# Minibinder interface on a Clostridiaceae DUF4362 domain-containing protein

The binder covered a surface of this DUF4362 domain-containing protein that combined an acidic helix face with hydrophobic side chains from neighbouring loops and a strand. All structures were modelled, and every reported effect on binding came from calculation rather than experiment.

Target sequence: MNNEKPHEYLALRDTGYMTINSVIDSSGIVDNDIPIRDFFENIDLNYPSKIIIEKYTLEGEPSFKIIEFNGKKIKYIYDLSKTIDKTIKTYKGNNYKIRHESNSIYYDLYNNNKFVINMIYYQIKKI

Starting binder, 84 residues: DEEERLQAFFQGVQAELYATMGAPISLEEKERRVLALIAPLLAVAAVVTDPLNQFFVKMLLAQNERQLKRIRERMREEERERRQ

This is the structural model for those sequences.
């Protein structure tokens, strides 16, 4: 296994990556975070992957957090185009770090050990 | 066609893995179901020649093997707790 094919030609021919889908509810809660954990572990293994995280605002507007790893770099797209903000913001880095605070989990984007932005924040649903 | 069937198989394996890990079932049943996903992945790995499909099989195997390791560690932890 080497890089005989472009990493951008990935999972499902339409997306170029093996795409993982997840939802964070409007309160920031996730029932099962295994899909999110698996995406970031693909990064640890240098496996190209993509996750699309859908989150609704309290007003019911959809927002999307799209994170792509091409085998070397991480691209984070925060898509608010369907909300009142009408914006799409893109960030790039080459690593991530996890922060745990009480019942909350944070995945932060880094570029050469410099903090760029928090990509994902959620809480695990308590029973 | 055959390529479309293979892509649907890959997507189905990933979806089933995540449903299994989130299901309210025993660790033993989770182990059984994850092993049942690994077996056909190994079979596909033995016959695929396209480098992109070889990569997808490797990714799916890594995902399933990670969850299997987690399941087995939890089972060992439960056994240790019962002996205390």
């Amino acid at each position: 296994m080497n890089n005989e094919k472009p990493h951008e030609y990935l999972a499902l021919r339409d997306t170029g990556y093996m795409t993982i889908n997840s939802v964070i509810d409007s309160s920031g809660i996730v029932d099962n975070d295994i899909p999110i954990r698996d995406f970031f572990e693909n990064i640890d293994l240098n496996y190209p992957s993509k996750i699309i995280i859908e989150k609704y605002t309290l007003e019911g507007e959809p927002s999307f957090k799209i994170i792509e790893f091409n085998g070397k770099k991480i691209k984070y797209i925060y898509d608010l185009s369907k909300t009142i903000d009408k914006t799409i913001k893109t960030y790039k880095g080459n690593n991530y770090k996890i922060r745990h605070e009480s019942n909350s989990i944070y995945y932060d984007l880094y570029n050469n050990n410099k903090f760029v932005i928090n990509m994902i924040y959620y809480q695990i649903k308590k029973i | 066609d055959e390529e479309e069937r293979l892509q649907a198989f890959f997507q189905g394996v990933q979806a089933e893995l995540y449903a299994t890990m989130g299901a309210p079932i025993s660790l033993e049943e989770k182990e059984r179901r994850v092993l049942a996903l690994i077996a056909p992945l190994l079979a596909v790995a033995a016959v695929v020649t396209d480098p992109l499909n070889q990569f997808f099989v490797k990714m799916l195997l890594a995902q399933n093997e990670r969850q299997l390791k987690r399941i087995r560690e939890r089972m060992r932890e439960e056994e240790r707790e019962r002996r205390q």

The target's helix presented Ile34, Pro35, Asp38, Glu41 and Asn42, flanked by Met18 and Ile20 and by a loop carrying Tyr47 and Pro48. The binder met this surface with helices 1 and 3. Each round made replacements in the running best, initially the starting binder, and was compared with it.

## The acidic helix face

Round 1 made Q14W+R66Y+R70K. Binder Gln14, in helix 1, had grazed target Met18, Thr19 and Ile20. In helix 3, Arg66 had formed salt bridges with target Asp38 and Glu41 and a hydrogen bond with Asn42, while Arg70 had paired with Glu41.

With these replacements, predicted affinity fell steeply, and no reliable pose emerged. Removing a positive charge opposite the acids was a plausible cause, though the three changes could not be separated.

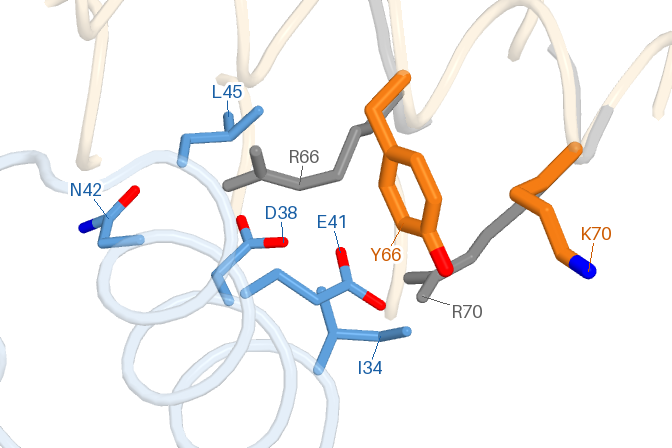
R66Y and R70K near target Asp38, Glu41 and Asn42, with the variant laid onto the earlier pose (old side chains gray, new ones orange, target residues blue). In every panel, a dashed line is a polar contact in that particular model; the text follows the consensus of the predictions, so the two can differ.

Round 2 made Y18F+Q63R. Binder Tyr18, in helix 1, had rested against target Ile20, Ile34 and Pro35, hydrogen bonding to Asp38 and, through a backbone contact, to Asn32. Gln63, in helix 3, had brushed target Ile20, Asp38 and Asn42.

The variant was predicted to be a much weaker binder than the running best and could not be placed with confidence. Phenylalanine lacks the hydroxyl that could bond to Asp38, and arginine may have been too long for position 63.

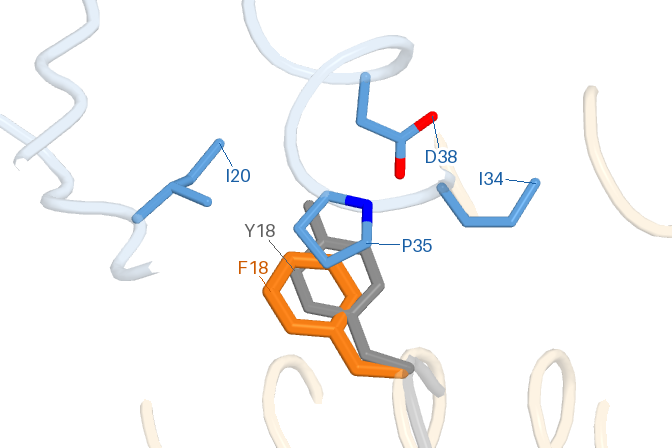
Y18F beside target Ile20, Ile34, Pro35 and Asp38, with the variant superimposed on the earlier pose.

## Around target Met18 and Tyr47

Round 3 made P51V+L60A+A62G in helix 3. Binder Pro51 had no lasting target contact, Leu60 had lain against target Met18, and Ala62 had just reached target Tyr47.

The combination greatly weakened predicted affinity and left the pose uncertain. Alanine offers less hydrophobic surface than leucine, and glycine tends to destabilize helices, so either could have contributed.

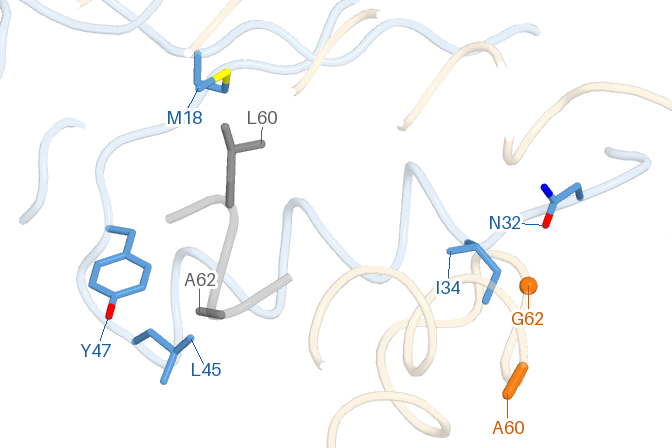
L60A and A62G with target Met18, Leu45 and Tyr47, the variant overlaid on the earlier pose.

Round 4 made L60I alone, at the binder leucine resting on target Met18.

Predicted affinity dropped, and the model found no dependable pose. Isoleucine is similarly hydrophobic but branches closer to the backbone, which suggested that leucine's shape mattered here.

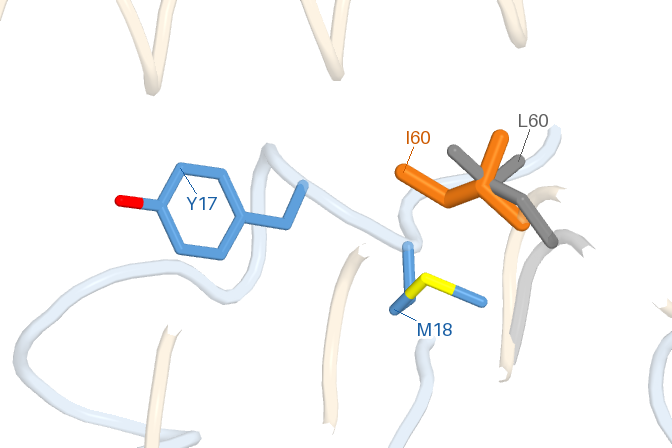
L60I next to target Tyr17 and Met18.

Round 5 made K58E+E78R in helix 3. Binder Lys58 had lightly touched target Tyr47, and Glu78 had no steady partner on the target.

This variant was computed to bind far more weakly than the running best, with no trustworthy pose. Such sparse contacts did not explain the loss, and the starting binder remained the running best.

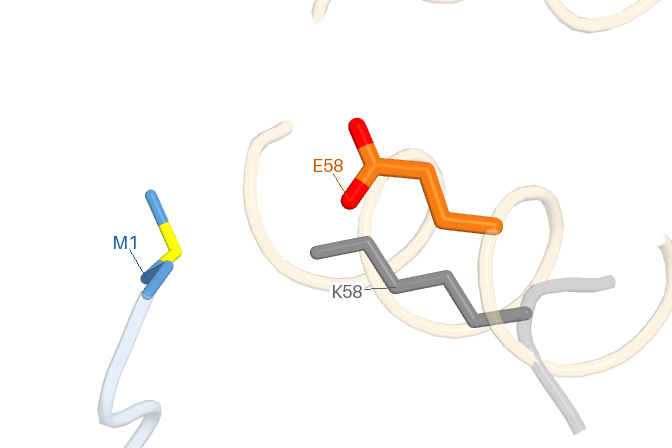
K58E shown with target Met1.

## Between target Met18 and Asp38

Round 6 made F10L+Q67N. Binder Phe10, in helix 1, had no sustained target contact. Gln67, in helix 3, had leaned on target Ile34 and hydrogen bonded to Asp38.

The pair greatly improved predicted affinity and became the running best. Leu10 grazed target Tyr17 and Met18, while Asn67 kept the Asp38 bond but no longer lay against Ile34. Binder Gln14 gained hydrogen bonds to the backbone of target Met18 and Thr19, and Gln63 gained one to Asn42. The smaller side chains may have let both helices settle closer, though neither replacement was tested alone.

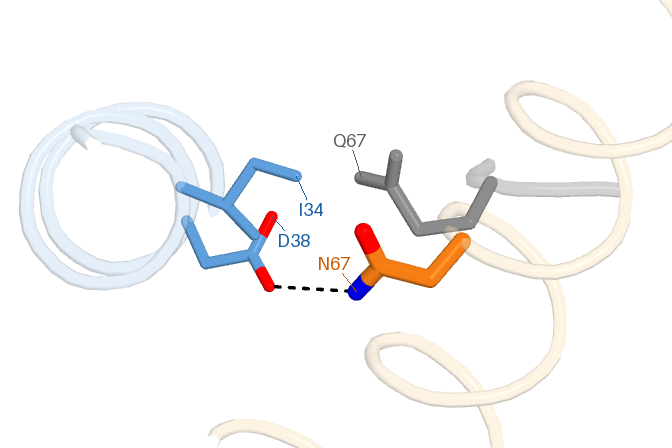
Q67N beside target Ile34 and Asp38.

Round 7 made E3L+L60Q. Binder Glu3, early in helix 1, had formed a salt bridge with target Arg13, and Leu60 had sat against target Met18.

With this pair, modelled affinity declined. Leu3 found no steady partner, and Gln60 only skimmed Met18. Binder Arg66 regained a bond to target Asn42, but Gln7 lost touch with target Tyr17 and Gln14 lost its bonds to the target backbone. Both the missing charge pair and the more polar neighbour for Met18 were plausible costs.

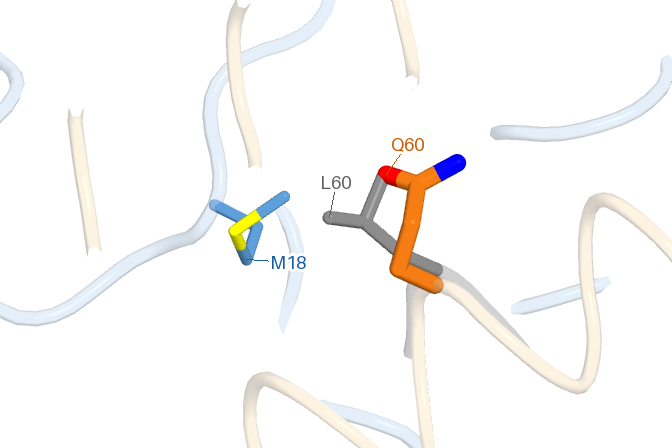
L60Q next to target Met18.

Round 8 made M21V+R66N. Binder Met21, in helix 1, had contacted target Ile34, and Arg66 had bridged target Asp38 and Glu41.

The variant was expected to be a much weaker binder than the running best, and its pose was unresolved. Both new side chains were shorter and may have failed to reach their partners, and asparagine also lacked the charge.

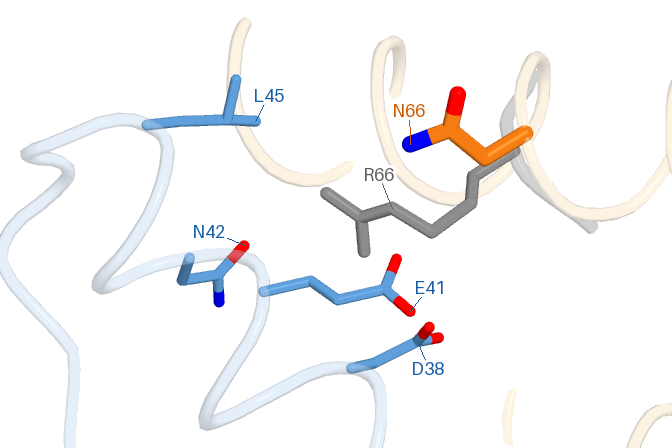
R66N opposite target Asp38, Glu41, Asn42 and Leu45, with the variant laid onto the earlier pose.

## The Tyr47 loop and adjoining helix

Round 9 made M59L. Binder Met59, in helix 3, had nestled among target Met18, Asn42 and Tyr47.

The replacement improved predicted affinity and was carried forward. Leu59 lay against Asn42 and Tyr47 but not Met18. Binder Arg66 recovered its hydrogen bond to target Asn42, while Gln14 lost its bond to the Met18 backbone. The more compact, less flexible leucine probably fitted this space better.

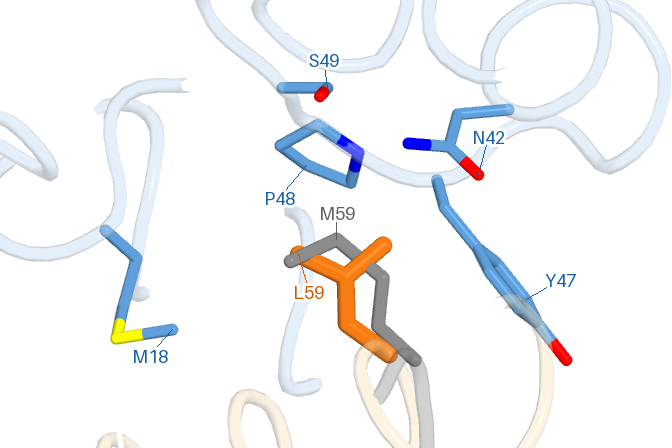
M59L among target Met18, Asn42, Tyr47 and Pro48.

Round 10 made F55R. Binder Phe55, in helix 3, had covered target Tyr47 and Pro48.

Here computed affinity fell sharply, and the binder adopted a different pose. Arg55 formed salt bridges with target Asp38 and Glu41, hydrogen bonded to Asn42 and the Asp38 backbone, and touched Met18 and Tyr47. The acids may have drawn the new charge toward them, giving one residue good contacts at the expense of the overall fit.

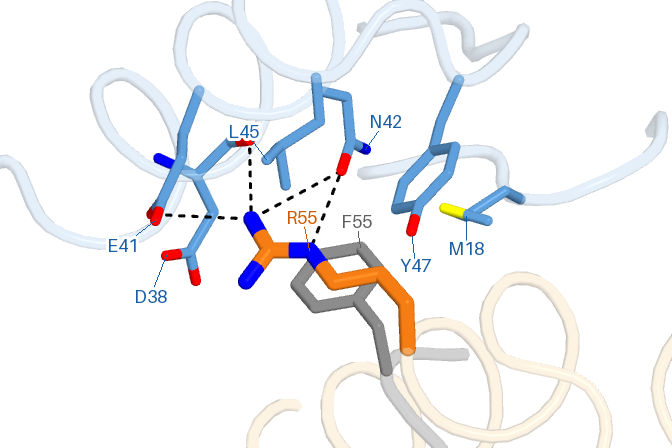
F55R near target Asp38, Glu41, Asn42 and Tyr47, with the old binder laid onto the new pose.

Round 11 made L52D+K58R+R70K in helix 3. Binder Leu52 had no steady target contact, and Lys58 now rested on target Tyr47. Arg70 had touched target Ile34 and bridged Asp38 and Glu41, despite the nearby positive charge of Arg37.

This variant was predicted to bind much more weakly than the running best. Asp52 met target Leu10, Arg58 left Tyr47, and Lys70 kept the salt bridges without touching Ile34. Binder Arg66 reached target Leu45, but Leu59 lost Asn42 and Gln14 lost its Thr19 bond. Conserving charge at positions 58 and 70 had not preserved their packing, although Asp52 may have shared the blame.

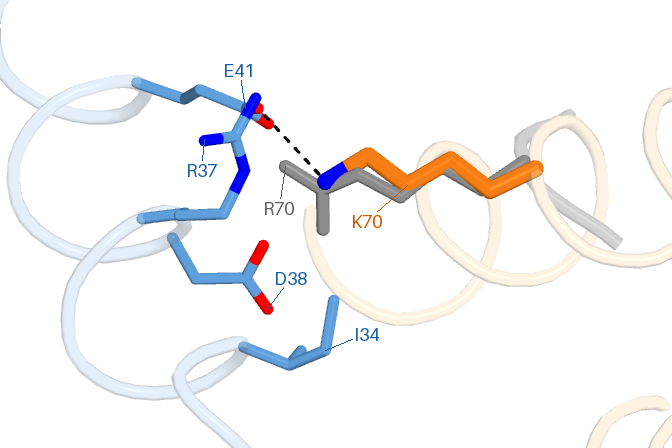
R70K beside target Ile34, Arg37, Asp38 and Glu41.

Round 12 made R66N alone. Binder Arg66 had engaged target Asp38 and Glu41 through salt bridges and Asn42 through a hydrogen bond.

The replacement severely weakened predicted affinity. Asn66 only grazed Glu41, the pose shifted, and binder Gln14 and Gln63 lost their bonds to target Thr19 and Asn42. Arginine's reach and charge therefore appeared to anchor the interface, consistent with rounds 1 and 8.

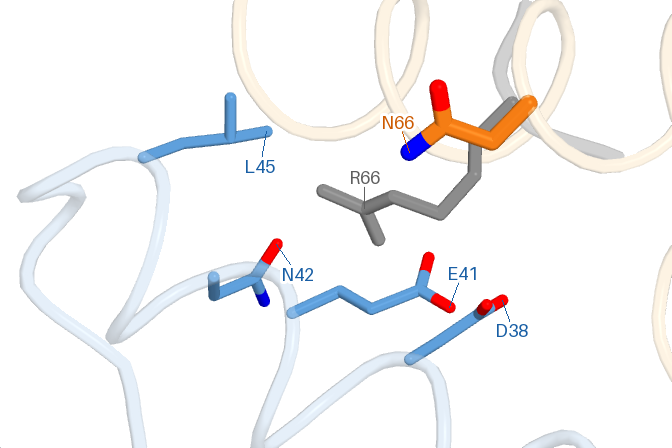
R66N facing target Asp38, Glu41, Asn42 and Leu45.

## Helix 3 across the target's loops and helix

Round 13 made F56L. Binder Phe56 had spanned target Tyr17 and Met18.

With leucine there, predicted affinity slipped. Leu56 retained Met18 but lost Tyr17, suggesting that the broader aromatic ring was needed to cover both.

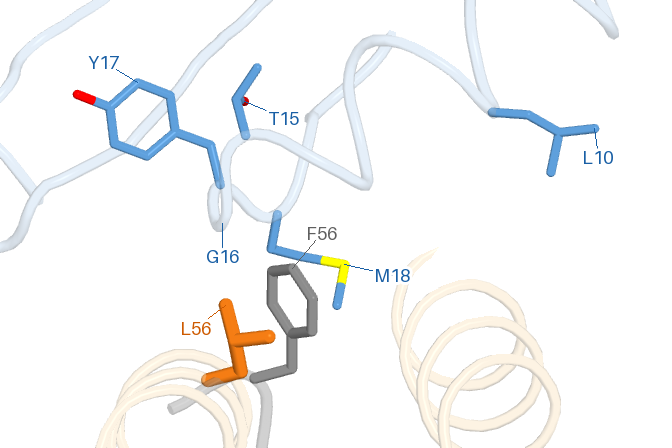
F56L beside target Gly16, Tyr17 and Met18.

Round 14 made L52R+L60F+R66N. Binder Leu52 had lacked a stable partner, Leu60 had contacted target Met18, and Arg66 had paired with target Asp38 and Glu41.

The variant was modelled as a far weaker binder than the running best. Arg52 brushed target Thr15, Phe60 stayed on Met18, and Asn66 scarcely reached Glu41. Binder Gln14, Lys58 and Gln63 lost their holds on target Thr19, Tyr47 and Asn42, respectively. R66N alone had already caused a large loss, so little could be inferred about the other replacements.

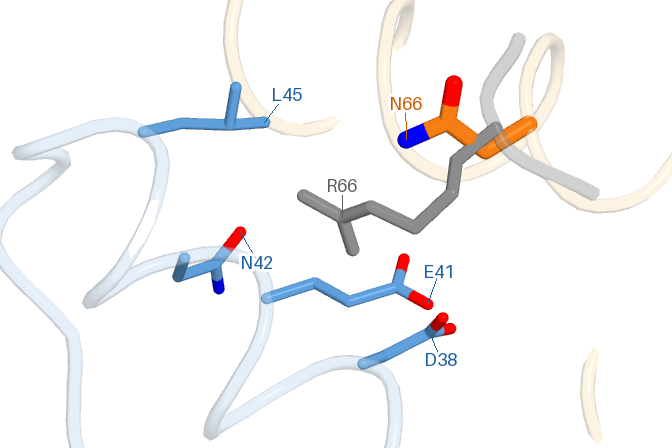
R66N with target Asp38, Glu41, Asn42 and Leu45.

Round 15 made N67Y. Binder Asn67 had hydrogen bonded to target Asp38.

The replacement cut predicted affinity heavily. Tyr67 still bonded to Asp38, but the pose shifted, and binder Phe55 moved from target Tyr47 and Pro48 to Glu8 and Tyr9. Binder Tyr18 gained a backbone hydrogen bond with target Asn32, while Gln14 lost its Thr19 bond. The bulky ring probably displaced helix 3.

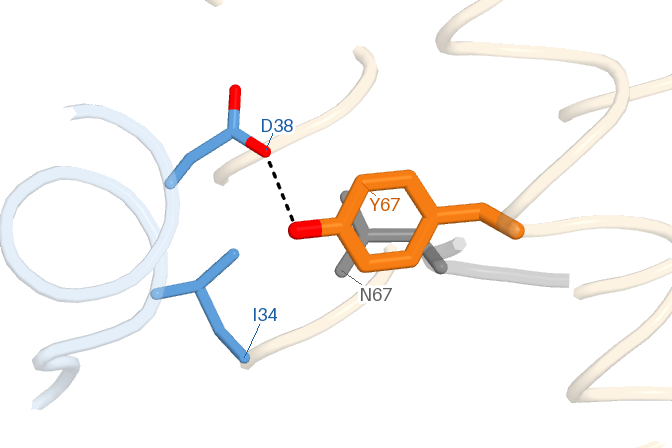
N67Y next to target Ile34 and Asp38.

Round 16 made N53F+F55R+Q63N. Binder Asn53 had skimmed target Tyr17, Phe55 had covered target Tyr47 and Pro48, and Gln63 had hydrogen bonded to target Asn42.

With this set, predicted affinity climbed, and the variant became the running best. Phe53 settled against target Leu12, Arg55 rested on Pro48, and Asn63 kept the Asn42 bond while fitting against Asp38. Binder Glu3 re-formed its salt bridge with target Arg13, and Gln7 met target Ala11 and bonded to the Leu12 backbone. Since F55R alone had fared badly, its companions perhaps held the pose in place, but neither was tested alone.

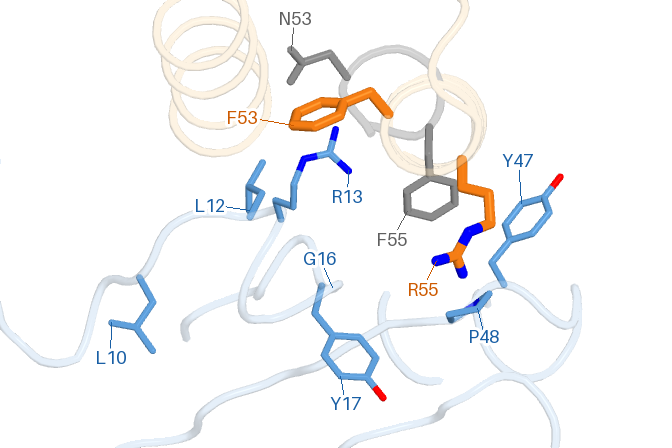
F55R and N53F with target Leu12, Arg13, Tyr17, Tyr47 and Pro48.

## The assembled interface

The best design overall came from round 16 and carried F10L+N53F+F55R+M59L+Q63N+Q67N. It was predicted to bind far better than the starting binder, with a confidently modelled interface.

Final binder: DEEERLQAFLQGVQAELYATMGAPISLEEKERRVLALIAPLLAVAAVVTDPLFQRFVKLLLANNERNLKRIRERMREEERERRQ

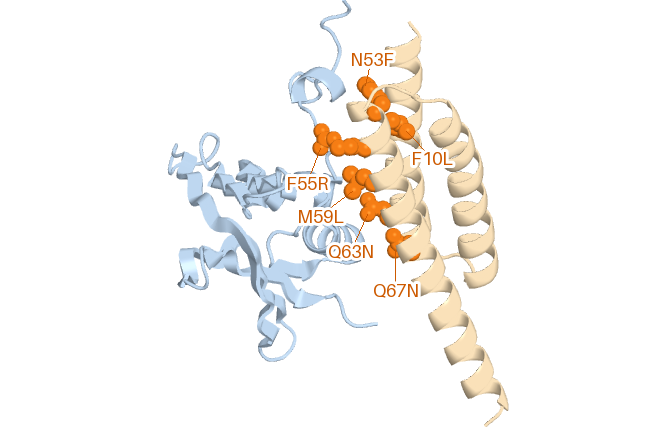
The whole final complex, with the target pale blue, the binder pale orange and side chains that differ from the start as orange spheres.

On the target's acidic helix, the predictions favored a long, positive side chain at binder position 66, where arginine reached Asp38, Glu41 and Asn42. They also favored short amides at 63 and 67, bonding to Asn42 and Asp38, although both arrived alongside other replacements. Binder Tyr18 and Arg70 completed this patch, and were changed only in combinations that fared poorly.

Around target Met18 and Tyr47, the predictions favored well-fitted hydrophobic side chains: an aromatic ring at binder position 56 and leucines at 59 and 60. In the best design, binder Leu10 also met target Met18, Phe53 covered Leu12, Gln14 bonded to the Thr19 backbone, and Glu3 paired with Arg13.

The predictions argued against a short, neutral residue at binder position 66, a bulky ring at 67, isoleucine at 60, leucine at 56, and arginine at 55 without accompanying changes.